Our target is a mycothiol-dependent maleylpyruvate isomerase metal-binding domain-containing protein from Dactylosporangium, or possibly one domain of it: MERVPLDENAAARQRLNALIDSLSDDDLGRPVTPSWSVGAVLAQVAFWDRWAQTLVQRWRSGQLPPPTVPPWYDDAINHTLLPAWQSIPGRSAAQLARAAAEAADHEIEKAETPVVAGILASHQSNLLDRATPRNDALDRIEHALR

Our starting design is a 63-residue minibinder: SYEANVRRLARELGYSEAEIERALREIARFIAARGGSPQWQAILANISKDDLREFLDTLLGKN

Co-folded model of the target and the binder:
Amino acid sequence: MERVPLDENAAARQRLNALIDSLSDDDLGRPVTPSWSVGAVLAQVAFWDRWAQTLVQRWRSGQLPPPTVPPWYDDAINHTLLPAWQSIPGRSAAQLARAAAEAADHEIEKAETPVVAGILASHQSNLLDRATPRNDALDRIEHALR
Amino acid sequence: SYEANVRRLARELGYSEAEIERALREIARFIAARGGSPQWQAILANISKDDLREFLDTLLGKN
Repeated sequence: MERVPLDENAAARQRLNALIDSLSDDDLGRPVTPSWSVGAVLAQVAFWDRWAQTLVQRWRSGQLPPPTVPPWYDDAINHTLLPAWQSIPGRSAAQLARAAAEAADHEIEKAETPVVAGILASHQSNLLDRATPRNDALDRIEHALR
Repeated sequence: SYEANVRRLARELGYSEAEIERALREIARFIAARGGSPQWQAILANISKDDLREFLDTLLGKN
């Protein structure tokens, strides 16, 4: 049984990079929703991949994991940061997303079995599964640009 | 101690003594490599039975 979806993470990162390479500067400014440009969605992907990188580093170093938070916490963070993400030039947001996905995947690949066990036992599998959020964001972008 | 808590709960969960000792050796090695890690010791000292099952199944490679 695969506890860490390493192949799925890598495939989603390759898909992310391919989409970024295909997007024009005009595409990056286009709306995904009335509130979210393509660039803002990519900035969001970058943020959560860096979040995952940071917390996996803490787990690997032996630091305490953060406490479990309510499910709405991520949504509140997203709405709070949207104006900042929307202000990032689209090409810059795309490059942040590329760099963050690489950094997160690298950190996750280095997680030893006790680290993975701790993360899963703490119900923080989203730190290890980057494929799902990346693919969801990419699906939203592709749909909006059809 | 985290060792005593893990032993007690793992026995309640039905792990063999060999499995428990293997898990504790691996945990001790991991913690020692991180300077004794009071943080990791606290996690395991306070872990619930259900969360320990998830932890041990992952650590021991069980499905």

Let's look at the site. On the target, one stretch runs from W59 out of a helix into a loop, and another, mostly helical, runs from E112 to H123, with R3 nearby. The binder meets them with F30 and R34 from helix 2, Q39, W40 and I43 from helix 3, and a face of helix 4.

Every effect on binding here is a computed judgement of a predicted structure; neither structures nor outcomes are measured. Each round makes replacements in the best binder so far, the working design.

## Round 1: R34N

We begin with R34N in helix 2, and the design ranks worse. Arginine makes a salt bridge with target E112 and a hydrogen bond to the backbone of target R60. Asparagine rests against target S61 and G62 but makes neither bond, presumably because it is short and uncharged. We keep the starting design.

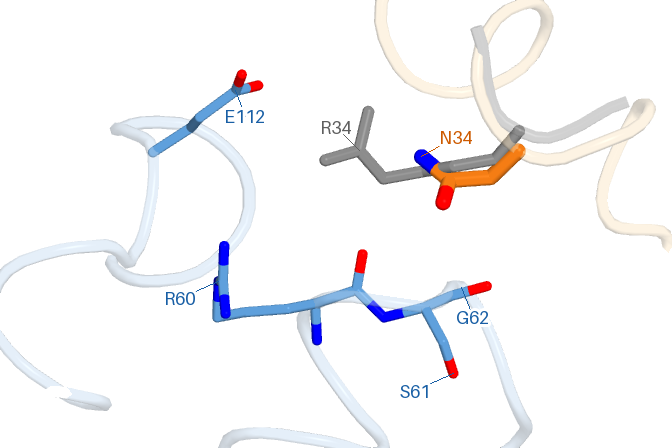
R34N near target R60, S61, G62 and E112, with the old side chain gray, the new one orange and target residues blue. The close-ups each come from a single predicted structure, whose polar contacts are dashed; the text goes by what most predictions agree on, which may be fewer bonds.

## Round 2: D51M and T58L

With D51M and T58L in helix 4, predicted binding is far weaker. D51 hydrogen-bonds to target H123, and T58 to target R3. Hydrophobic side chains cannot take over those bonds, a plausible cause, but the variant cannot be placed reliably on the target. We keep neither.

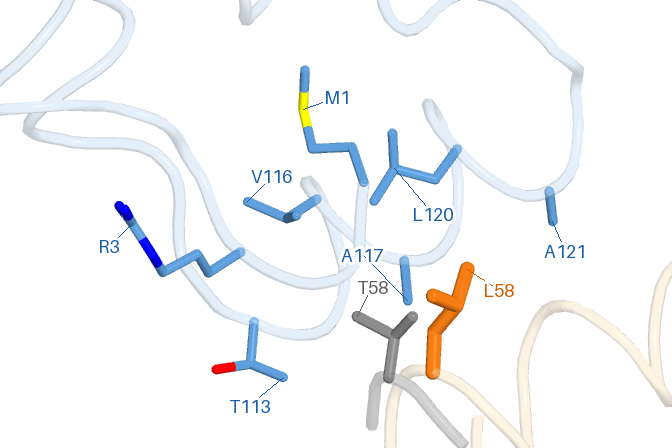
T58L beside target R3, V116 and A117.

## Round 3: R34F and N63D

Next come R34F and, at the binder's tail, N63D. The pair ranks far worse and is dropped. N63 only grazes target M1, so suspicion falls on losing arginine's salt bridge and hydrogen bond. Without a trustworthy model of this complex, that remains an inference.

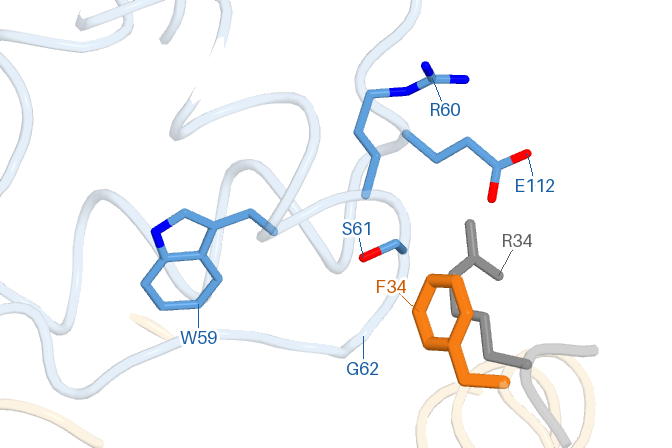
R34F near target R60, S61 and E112.

## Round 4: F30H and Q39F

Now take F30H in helix 2 with Q39F in helix 3: the modelled interaction gets stronger. Where glutamine touches only target L64, phenylalanine spreads across W59, G62, L64, P65 and P66. Histidine keeps target P114 but gives up V115, and binder I43 slips off target L64. The ring's broader packing may explain the gain, though the replacements are not tested apart. Both enter the working design.

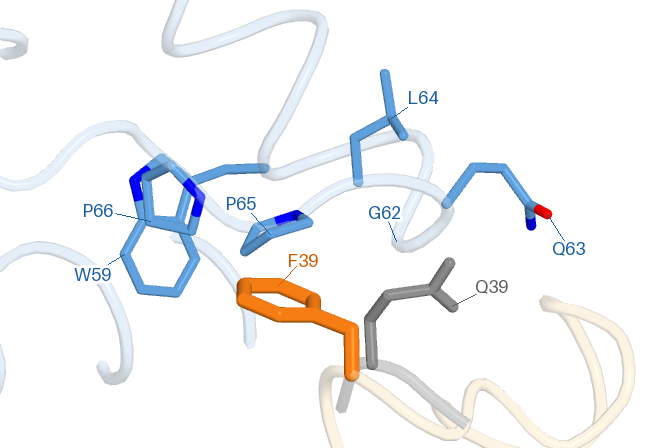
Q39F beside target W59 and G62 through P66.

## Round 5: R34N and F39S

Combining R34N with F39S makes predicted binding far weaker. Asparagine again loses the bonds to target R60 and E112, while serine shrinks the ring's footprint to target L64 alone. R34N already hurts by itself in the starting design, and the lost packing may add to that. We keep neither.

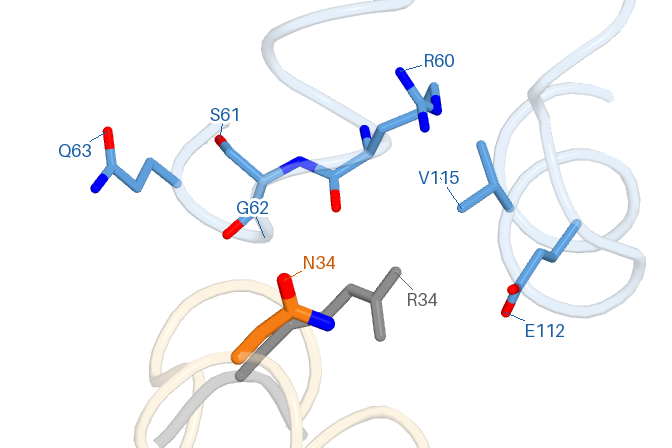
R34N among target R60, S61, G62 and E112.

## Round 6: S37T and D51R

Here S37T, in the loop before helix 3, joins D51R, and the design ranks far worse. Threonine loses serine's hydrogen bond to the backbone of target G62, perhaps because its branch fits poorly. Arginine keeps a hydrogen bond to target H123 and adds one to the backbone of A121, but binder E54 leaves target L120. So an added bond does not guarantee a gain, and both replacements go.

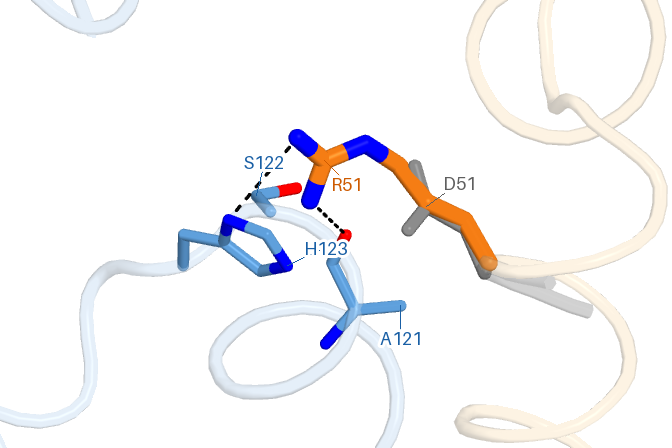
D51R beside target A121, S122 and H123.

## Round 7: W40F and L59I

With W40F in helix 3 and L59I in helix 4, the modelled interaction gets much weaker. Tryptophan lies against target W59, V115 and G118; the smaller phenylalanine touches W59 and P114. Binder R34 also loses its packing against target S61. Isoleucine keeps leucine's contacts with target T113 and P114 and adds A117, so the lost tryptophan seems the likelier cause. The working design stands.

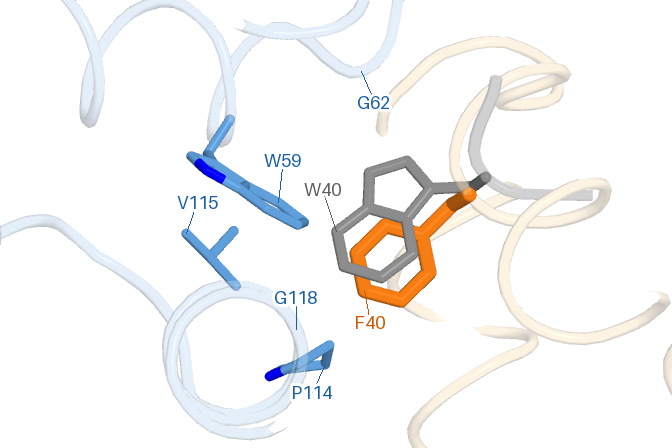
W40F among target W59, P114, V115 and G118.

## Round 8: F39V and W40M

The neighbouring replacements F39V and W40M rank far worse and are set aside. Valine still covers much of the target loop, but methionine touches only target P114, leaving W59, V115 and G118. A flexible chain probably cannot span the site's two stretches as tryptophan's broad ring does.

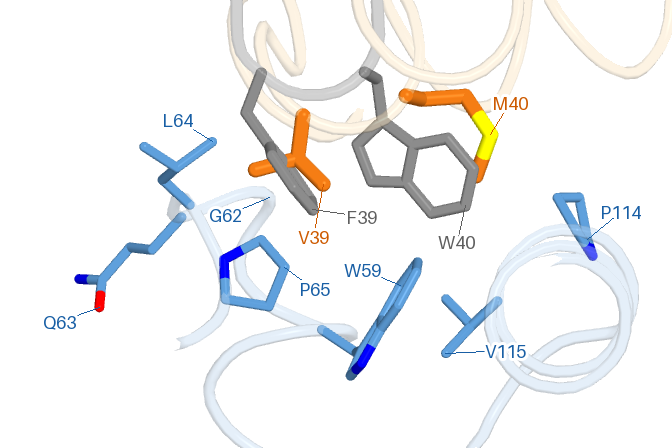
F39V and W40M near target W59, L64, P114 and V115.

## Round 9: E54Y and F55Y

Back in helix 4, E54Y and F55Y make predicted binding far weaker. E54 lies against target L120 and A121, and F55 covers target A117, G118 and A121. Such small residues let a ring come close, perhaps leaving no room for tyrosine's hydroxyl. The variant's placement is too uncertain to check this, and we keep neither.

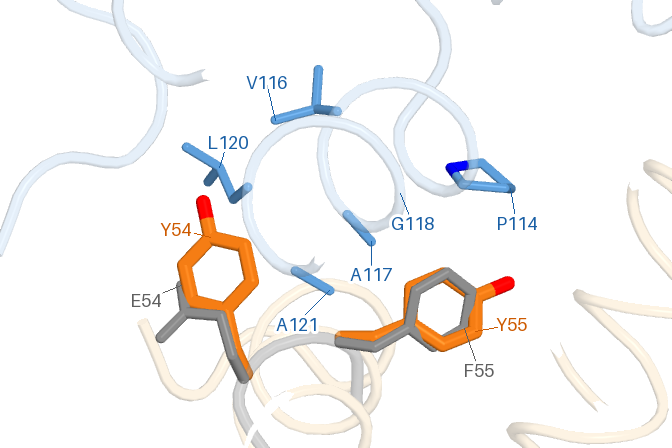
E54Y and F55Y, laid onto the earlier design's pose, near target A117, G118, L120 and A121.

## Round 10: E26I and F39D

Now E26I in helix 2 joins F39D, and predicted binding is stronger. Position 26 merely brushes target P114 before and after. Aspartate gives up the ring's broad packing but stays against target L64 and hydrogen-bonds to its backbone. Meanwhile binder R34, S37 and W40 all gain packing against target G62, though W40 leaves target V115. A snugger fit to the loop may outweigh the lost ring, but we cannot exclude a contribution from isoleucine. Both are carried forward.

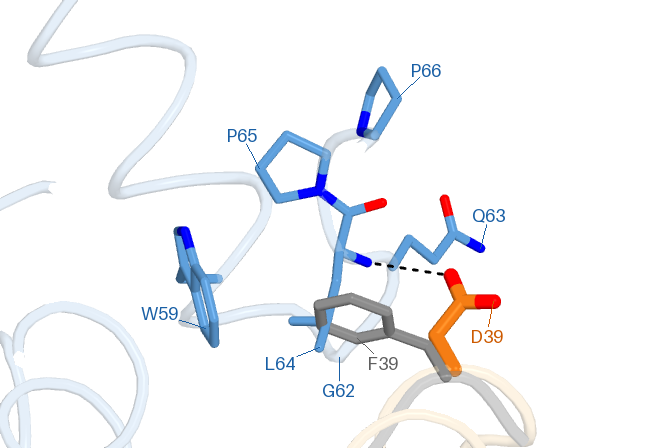
F39D beside target W59 and G62 through P66.

## Round 11: D39A and W40F

Under D39A and W40F, the modelled interaction gets far weaker. Alanine touches target L64 and P65 but cannot make aspartate's hydrogen bond. Tryptophan by now reaches target W59, G62, L64, P114 and G118, of which phenylalanine retains only P114. Either loss could matter, and the pair is dropped.

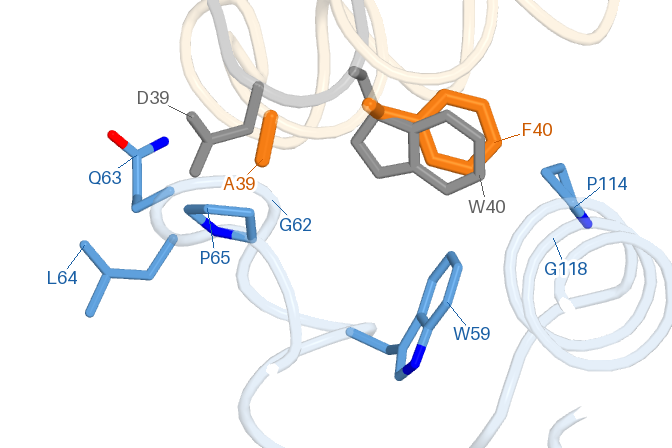
D39A and W40F among target W59, G62, L64 and P114.

## Round 12: R34N and E54R

The design with R34N and E54R ranks far worse. The new arginine hydrogen-bonds to target H123 and the backbone of L120. But asparagine again forfeits target R60 and E112, and binder S37 loses its packing against target G62. The new bonds apparently cannot compensate, so the working design stays.

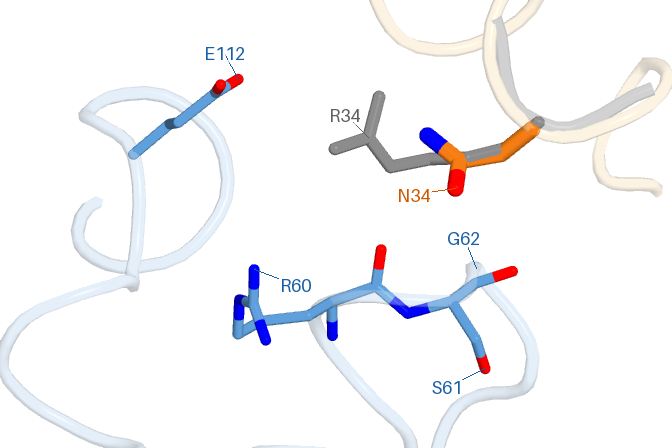
R34N near target R60, S61, G62 and E112.

## Round 13: D39S and W40Q

Predicted binding is far weaker with D39S and W40Q, so neither stays. No dependable arrangement of the complex emerges. We can only infer that glutamine poorly replaces a large ring against target W59 and P114, and that serine may miss the bond to target L64.

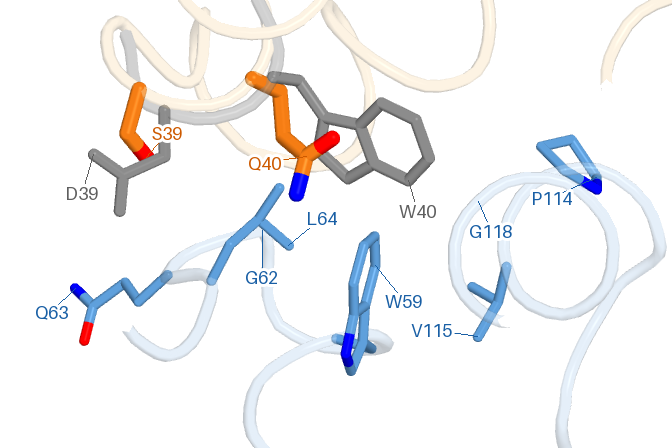
D39S and W40Q, laid onto the earlier design's pose, near target W59, L64 and P114.

## Round 14: S37T and L59W

Pair S37T with L59W, and the modelled interaction gets much weaker. Threonine may again break the bond to target G62, and tryptophan may be too bulky for leucine's place against target T113 and P114. The binder's position is too uncertain to tell. We keep S37 and L59.

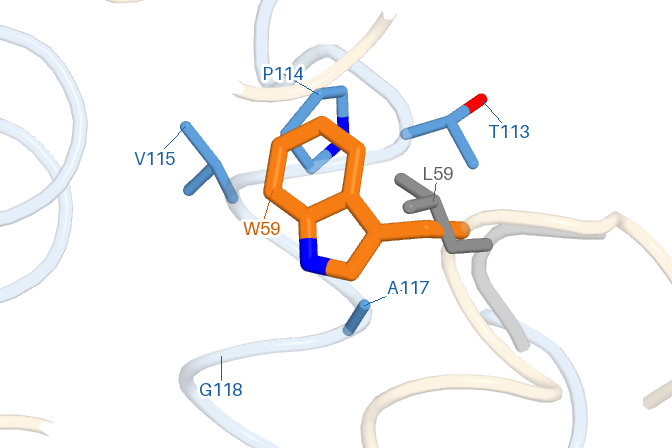
L59W, laid onto the earlier design's pose, near target T113, P114 and A117.

## Round 15: I43F

The single replacement I43F, in helix 3, ranks better. Phenylalanine keeps isoleucine's contacts with target W59 and L64 and extends to G118. Binder W40 gives up that glycine, while binder D39 gains target Q63. The larger ring probably fills the space between the two stretches more fully, and it joins the working design.

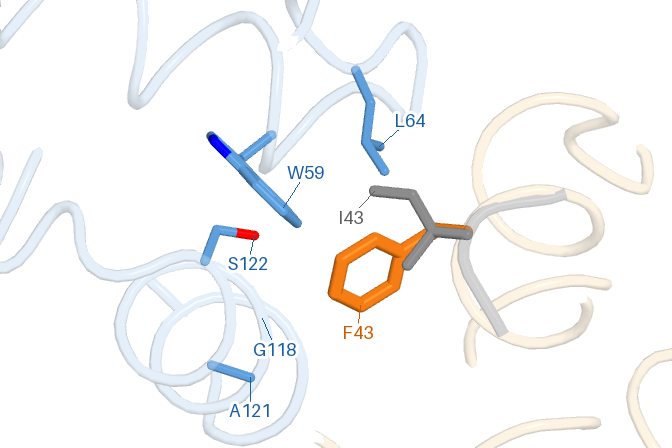
I43F among target W59, L64 and G118.

## Round 16: L52A

With L52A in helix 4, predicted binding is about the same. Neither side chain makes lasting contact with the target, which probably explains the indifference. We keep leucine.

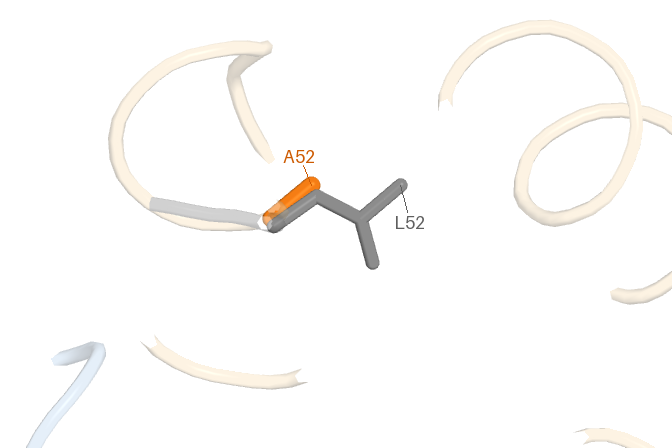
L52A, with no target residue close enough to draw.

## The resulting design

The best design overall carries E26I, F30H, Q39D and I43F. It ranks far better than the start, and its interface is predicted with confidence.

Here is its sequence: SYEANVRRLARELGYSEAEIERALRIIARHIAARGGSPDWQAFLANISKDDLREFLDTLLGKN

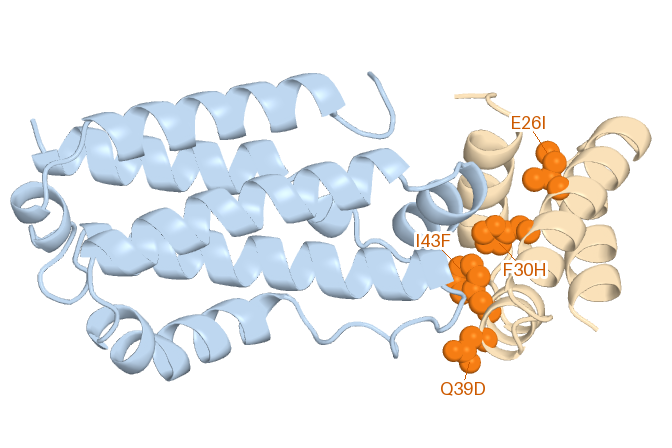
The whole final complex, with the target pale blue, the binder pale orange and side chains that differ from the start as orange spheres.

So what does this target want? Along its R60 to L64 segment, the predictions favor polar side chains that bond to backbone: binder R34, which also pairs with target E112, then S37 and D39. Between the target's two stretches they favor large aromatics, binder W40 and F43. Binder F55 covers the small target residues A117, G118 and A121, flanked by binder T58 and L59, while binder H30 rests on target P114. At the edge, the binder's acidic D51 and E54 meet target H123 and R3.

The cleanest evidence, from single replacements, supports arginine at 34 and phenylalanine at 43. The other warnings come from pairs, so hold them more loosely: the predictions argue against shrinking W40, putting threonine at 37, or loading the contact face of helix 4 with bulkier side chains.